Target: ribosome-binding factor A, from Bacillota.

Target sequence: MSGTRAKKRAETIKEEVSDIISSKLKDPRVGFTTVTAVEASKDIHYVTVYVSILGDENQQKETMETLKNAAGFIRTELGTRIRIRHVPELRFVQDRAMEQHAQINALIKQINEENSHGDEKH

Starting minibinder: MSRSEKIMLINYAIIEAYRKGDPDLFLDALEAISKILPKNVLRISKYAGGLVAKMSPKQLARYRRIVRRAERALQ

Folding the sequences together gives this model.
């Protein structure tokens, strides 16, 4: 699976894993976490999930350890949400940087300025 | 751009601003997420103490206003 079809599959996995992490993990050691990217192997047996984690070094380490320990649970939940011959094994990697900083800054500005049209105190 | 993608990018910006120790970027991004997904403001506030402690009085006042608005939106 390559090209556009592979990109759409990876985006679906990213969205579902993101939701599972935010909505199904109740462990208080899991800090504020965002899935920034997903990379699937050619045959989609292995998926690397890149995460960004809010907090100091200890909070980040605790979150990463908890995600790694929960990988089986997350994989099982993913399997209920997607139709795939083999549900991929998940590997969590901490992402340090995105290349989209200009796009991100423009998005923030747009959102904050859009409300400025109606930004009158009531 | 989808709503979920916007949320992810803004969440990333919040995390990066915290990591860099950049209160103005943090507040800009936090304000943006408050308008889309206000519950994330409250979730982030639980973990943001290290950067909040470095804020000027003006930055802190802005931070508190964003948090209070998110609390109201969720009532």
């Amino acid at each position: 699976m390559s090209g556009t079809r592979a990109k759409k599959r990876a985006e679906t996995i990213k969205e579902e894993v993101s939701d599972i992490i935010s909505s199904k993990l109740k462990d208080p050691r899991v800090g504020f976490t965002t899935v920034t990217a997903v990379e699937a192997s050619k045959d989609i047996h292995y998926v690397t999930v890149y995460v960004s984690i809010l907090g100091d070094e200890n909070q980040q380490k605790e979150t990463m350890e908890t995600l790694k320990n929960a990988a089986g649970f997350i994989r099982t939940e993913l399997g209920t949400r997607i139709r795939i011959r083999h549900v991929p094994e998940l590997r969590f990697v901490q992402d340090r940087a995105m290349e989209q900083h200009a796009q991100i800054n423009a998005l923030i500005k747009q959102i904050n300025e859009e409300n400025s049209h109606g930004d009158e105190k009531h | 751009m989808s709503r979920s993608e916007k949320i992810m990018l803004i969440n990333y910006a919040i995390i990066e601003a915290y990591r860099k120790g950049d209160p103005d970027l943090f507040l800009d991004a936090l304000e943006a997420i408050s308008k889309i997904l206000p519950k994330n403001v409250l979730r982030i506030s639980k973990y943001a103490g290290g950067l909040v402690a470095k804020m000027s009085p003006k930055q802190l006042a802005r931070y508190r206003r964003i948090v209070r608005r998110a609390e109201r939106a969720l009532q």

All structures and outcomes here come from a prediction model rather than measurement, so real binding may differ.

## Round 1: Asp28 and Glu31

What do p.Asp28Phe and p.Glu31Arg do in the binder's second helix? The pair ranks worse than the start, which remains the working design. Phe28 keeps the backbone hydrogen bond to target Asn112 and adds packing against target Ile108 and Lys109. Glu31 rests on that same asparagine, whereas Arg31 only grazes it. The added packing brings no overall benefit, and this round cannot separate the two swaps.

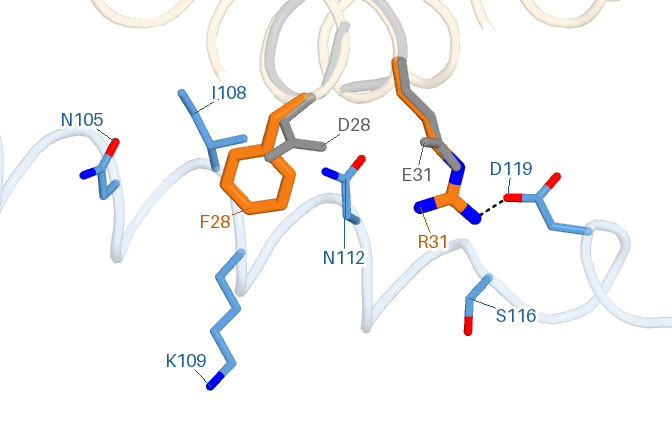
p.Asp28Phe and p.Glu31Arg near target Ile108, Lys109 and Asn112, with old side chains gray, new ones orange and target residues blue. In every panel, a dashed line is a polar contact in that particular model; the discussion ignores those that don't recur across predictions.

## Round 2: Met1 and Leu9

How do p.Met1Lys and p.Leu9Arg fare at the binder's N-terminal end? They come out behind in the prediction. Lys1 gives up methionine's contact with target Leu107. In the first helix, Leu9 lies against target Ile104 and Leu107; Arg9 instead meets Leu107 and Ile111 and forms a salt bridge with Glu114. The pose shifts, and binder Tyr12 loses its hydrogen bond to the backbone of target Met98. A charged group may fit this greasy patch poorly, though either swap could be responsible.

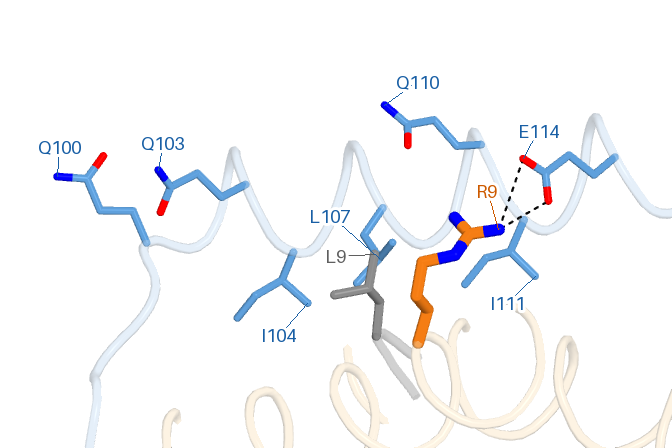
p.Leu9Arg with target Ile104, Leu107, Ile111 and Glu114.

## Round 3: Glu31

What does p.Glu31Arg do alone? It ranks about the same and is not carried forward. Arginine lies against target Asn112, as glutamate does, and adds a hydrogen bond to its backbone. Position 31 seems to accept either charge, which makes Phe28 the likelier cause of the predicted loss in round 1.

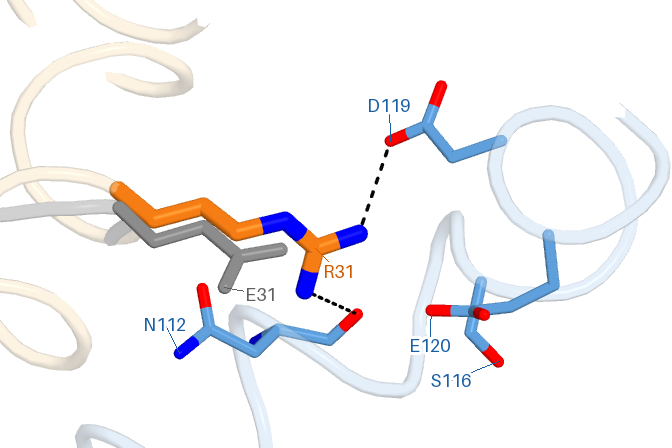
p.Glu31Arg with target Asn112 and Ser116.

## Round 4: Leu9 and Glu31

What if p.Leu9Trp accompanies p.Glu31Arg? The result is a far poorer predicted binder. Arg31 behaves as it does alone, so suspicion falls on the tryptophan, which touches target Ile104 but no longer Leu107. Binder Lys6 also loses Leu107, and binder Ala32 loses target Ile108. The large, rigid ring probably keeps the target helix from settling against the binder.

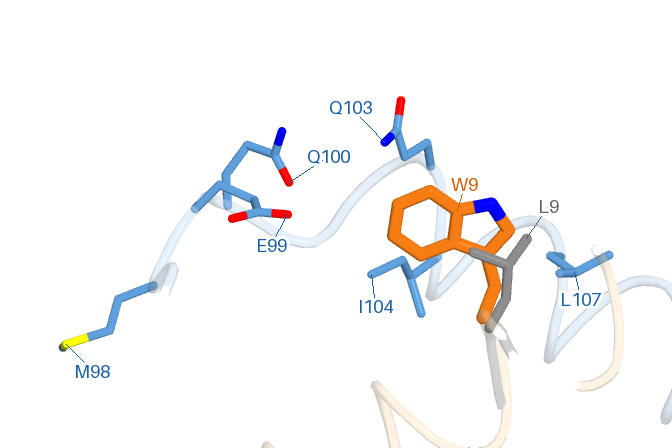
p.Leu9Trp with target Ile104 and Leu107.

## Round 5: Tyr18

How does p.Tyr18Leu affect the first helix? It brings a large predicted loss. Tyrosine covers Leu54 and Gly55 in a target loop, while leucine reaches only Leu54. Binder Ile44 and Tyr47 lose their contacts with target Leu54 and Gly31, respectively, and binder Glu5 ends up near the like-charged target Glu15. A flat ring can lie close against glycine, and this one may help seat the whole binder.

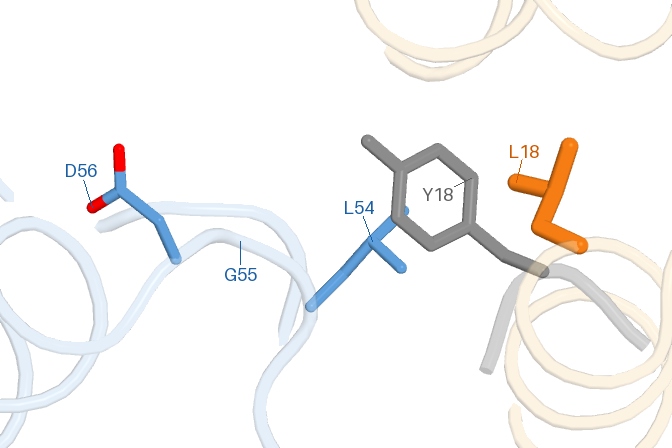
p.Tyr18Leu with target Leu54, Gly55 and Asp56.

## Round 6: Leu9 and Ala13

What follows from p.Leu9Pro with p.Ala13Arg? The variant ranks far worse, and the model cannot place it reliably. In the working design, Leu9 sits on target Ile104 and Leu107, and Ala13 just brushes Ile104 and Ile108. Proline lacks the backbone NH that a helix relies on, while arginine brings bulk and charge to a hydrophobic surface. Either could upset the fit.

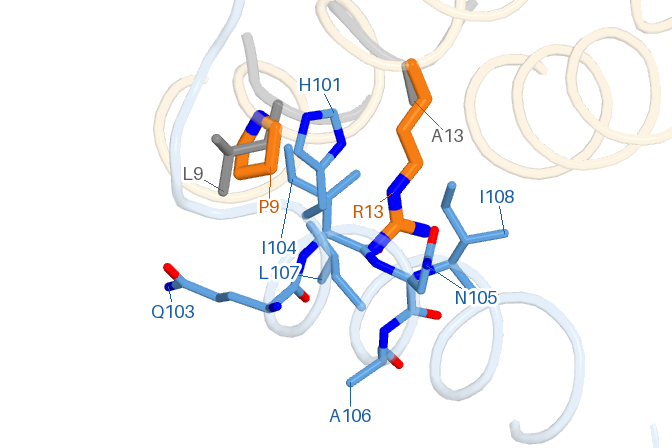
p.Leu9Pro and p.Ala13Arg laid onto the earlier pose, near target Ile104, Leu107 and Ile108.

## Round 7: Lys6 and Tyr47

Where do p.Lys6Arg and p.Tyr47Asn leave the design? They put it far behind in the prediction, with no dependable binding position. Lys6 normally leans on target Leu107, and Tyr47, in the third helix, spreads over target Gly31, Phe32 and Leu54. Arginine preserves lysine's charge, whereas small, polar asparagine cannot replace an aromatic face. Asn47 is thus the stronger suspect, although it is not tested alone.

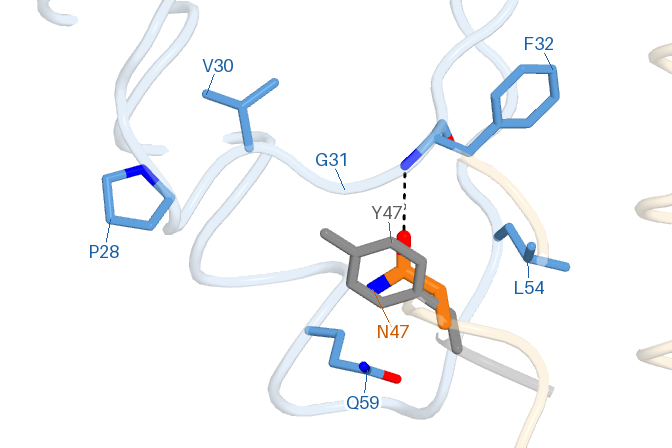
p.Tyr47Asn with target Gly31, Phe32 and Leu54.

## Round 8: Ala32 and Ile44

What comes of p.Ala32Val and p.Ile44Lys? Together they are predicted to impair binding severely, leaving the pose uncertain. Binder Ala32 nestles against target Ile108 and Ile111, with its backbone hydrogen-bonded to Asn112, so branched valine may crowd the spot. Binder Ile44 meets target Phe32 and Leu54, where lysine would put a charge among hydrophobic groups. The two effects cannot be disentangled.

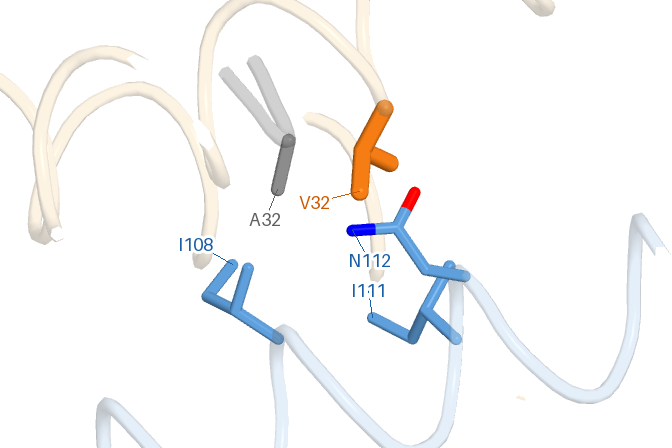
p.Ala32Val with target Ile108, Ile111 and Asn112.

## Round 9: Arg19 and Asp28

How do p.Arg19Asn and p.Asp28Glu compare with the working design? They come out roughly level and are set aside. Arg19, in the first helix, only skims the target here, while Asn19 hydrogen-bonds to the backbone of target Ile53 and Gly55. Glu28 keeps the backbone bond to target Asn112 and adds another. However, binder Ile44 and Tyr47 both slip off target Leu54, which may cancel the polar gains.

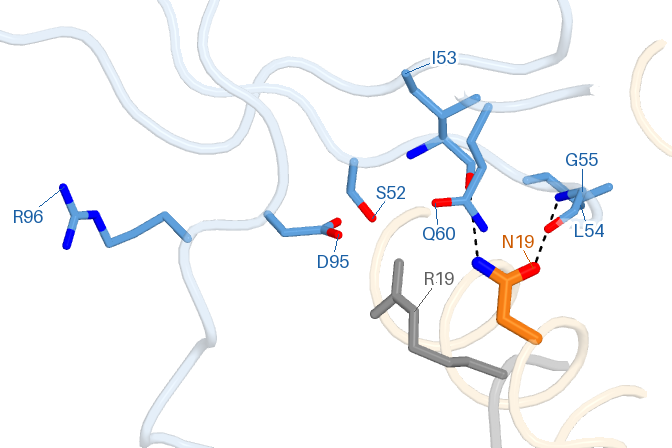
p.Arg19Asn with target Ile53, Leu54 and Gly55.

## Round 10: Met1 and Glu31

What happens when p.Met1Pro joins p.Glu31Arg? The pair ranks better and becomes the working design. Pro1, ahead of the first helix, lets go of target Leu107, so that methionine contact appears dispensable. Arg31 again packs against target Asn112 and bonds to its backbone, and binder Arg19 gains a salt bridge with target Asp95. Since Arg31 alone makes little difference, the predicted gain probably comes from proline or the combination, by a route the contacts leave unclear.

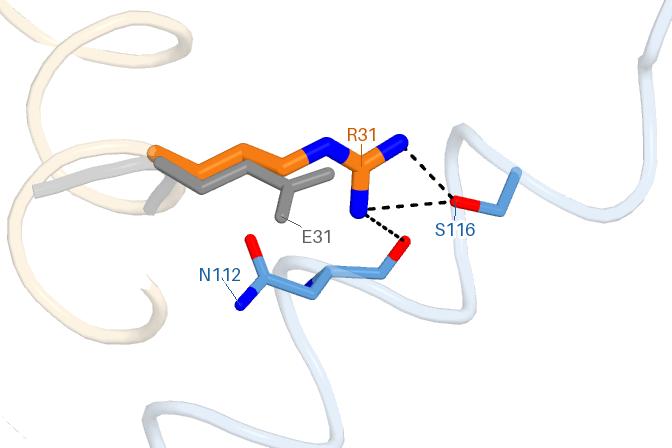
p.Glu31Arg with target Asn112 and Ser116.

## Round 11: Met8 and Arg19

How does the first helix respond to p.Met8Phe and p.Arg19Glu? The design ranks far worse, and no trustworthy complex emerges. Flexible Met8 fits against target Thr34, Thr36 and Met98, where a stiff ring may struggle. Arg19 now bonds to target Gln60 and the Ile53 backbone as well as pairing with Asp95, which glutamate would be expected to repel. Both explanations are plausible.

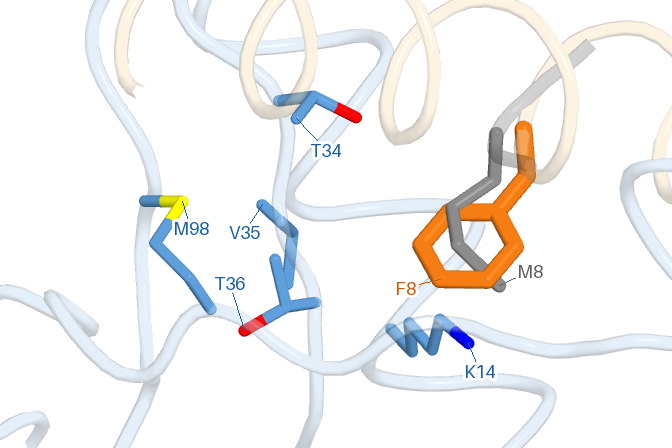
p.Met8Phe with target Thr34, Thr36 and Met98.

## Round 12: Ile14

What is the effect of p.Ile14Val in the first helix? It gives a poorer predicted binder. Neither side chain holds a lasting contact with the target. Binder Lys35 gains packing on target Asn112, but the salt bridge from binder Arg19 to target Asp95 disappears. Removing a carbon may alter the binder's internal packing enough to disturb the interface indirectly.

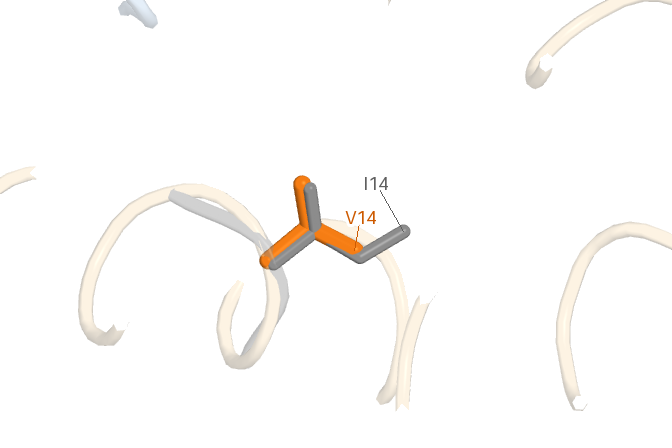
p.Ile14Val, with no target residue close enough to draw.

## Round 13: Ile15 and Tyr47

What do p.Ile15Gln and p.Tyr47His do together? They cause a large predicted loss, and the binder's placement becomes unreliable. Binder Ile15 lies across target Phe32, Ser52, Ile53 and Leu54, and binder Tyr47 shares Phe32 and Leu54 with it. Both swaps make the covering of this patch more polar, which probably suits it badly. Their individual shares are unknown.

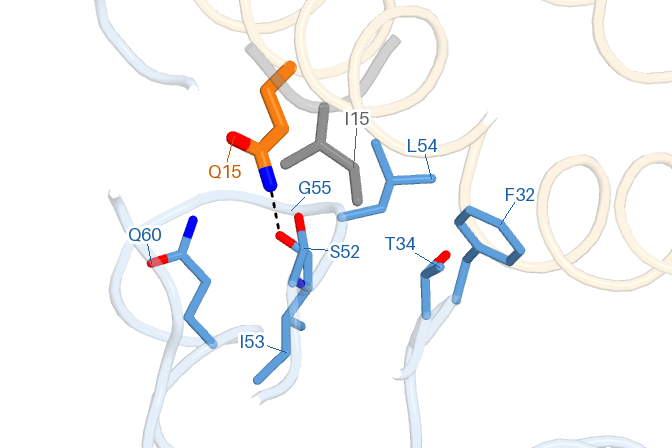
p.Ile15Gln with target Phe32, Ser52, Ile53 and Leu54.

## Round 14: Met55

How does p.Met55Phe fare in a binder loop? It comes out behind in the prediction. Neither methionine nor phenylalanine engages the target consistently, so the contacts offer no explanation.

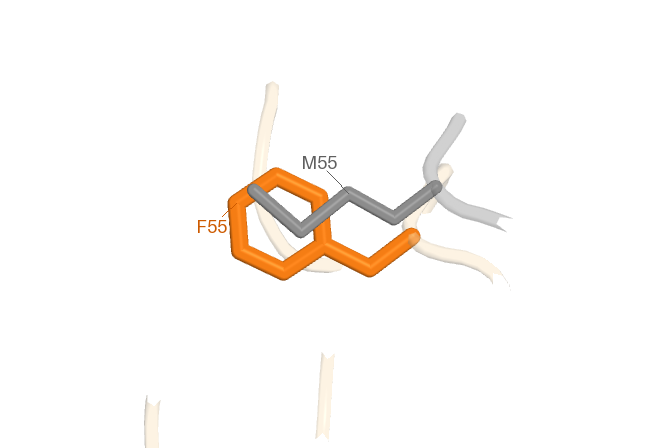
p.Met55Phe, with no target residue close enough to draw.

## Round 15: Leu25

What does p.Leu25Met change in the second helix? It is predicted to improve binding and joins the working design. Leucine only grazes target Asn105, and methionine makes no persistent target contact. Its flexible chain might settle better within the binder, but the interface reveals no reason.

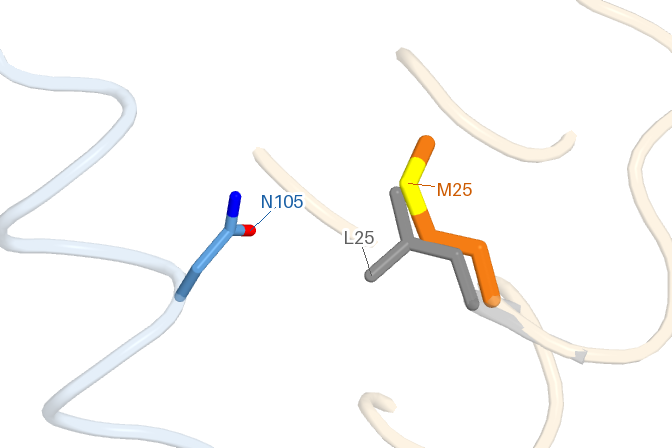
p.Leu25Met with target Asn105.

## Round 16: Arg19

How does p.Arg19Gln compare? It ranks worse. Glutamine keeps the hydrogen bond to target Gln60 and trades the Ile53 backbone for that of Gly55, but cannot form the salt bridge with Asp95. Binder Glu16 also replaces binder Tyr12 against target His101. The lost charge pair is a likely cause, and fits the level result with Asn19 in round 9, when there was no such bridge to lose.

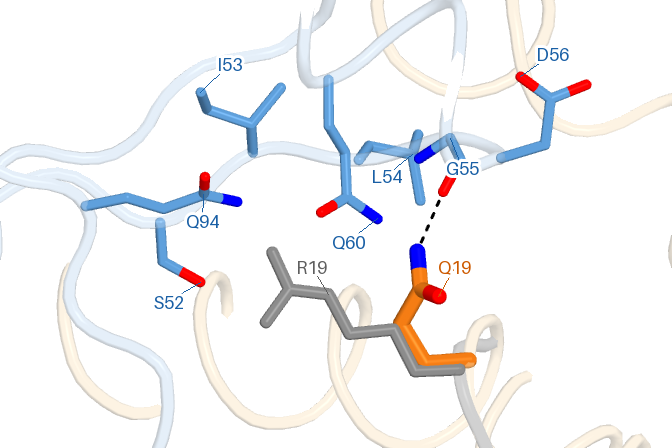
p.Arg19Gln with target Ile53, Gly55 and Gln60.

## Round 17: Tyr12

What results from p.Tyr12Trp in the first helix? The swap is predicted to impair binding. Tyrosine packs against target Met98, His101 and Ile104 and hydrogen-bonds to the Met98 backbone. Tryptophan retains Met98 and reaches Thr36, but gives up the hydrogen bond and both helix contacts. Binder Met8 and Leu9 lose target Met98 too, suggesting that the larger ring displaces its neighbors.

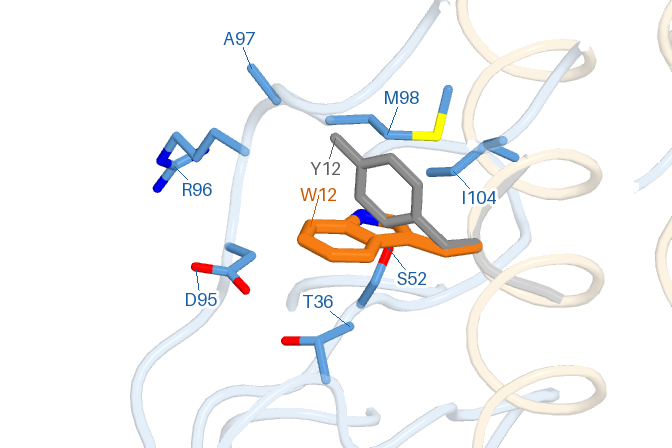
p.Tyr12Trp with target Thr36, Met98 and Ile104.

## The resulting design

The best design carries p.Met1Pro, p.Leu25Met and p.Glu31Arg. It ranks far better than the start, and its predicted interface is confident.

Final sequence: PSRSEKIMLINYAIIEAYRKGDPDMFLDALRAISKILPKNVLRISKYAGGLVAKMSPKQLARYRRIVRRAERALQ

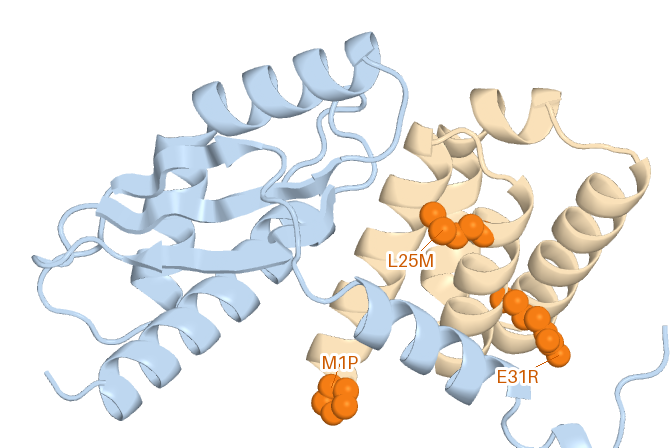
The final complex, with the target pale blue, the binder pale orange and side chains that differ from the start as orange spheres.

## What the predictions favor

Around target Phe32 and Leu54, the predictions favor a hydrophobic and aromatic cover from binder Ile15, Tyr18, Ile44 and Tyr47. The evidence is clearest for the ring at 18, since the other positions change only in paired swaps.

Along the target helix from Ile104 to Ile111, they favor modest nonpolar side chains: leucine at binder position 9 and, less certainly, alanine at 13 and 32. Against target Met98, binder Tyr12 supplies both packing and a hydrogen bond, with flexible Met8 beside it.

Among polar contacts, binder Arg19 is preferred once it pairs with target Asp95. Near target Asn112, binder position 31 accepts either charge, and 28 appears to suit an acidic residue. Pro1, Ile14, Met25 and Met55 belong to the favored sequence despite making no lasting target contact.

The predictions argue against charged or polar groups on the hydrophobic patches, proline inside the first helix, and bulkier rings at binder positions 9, 12 and probably 8 and 28.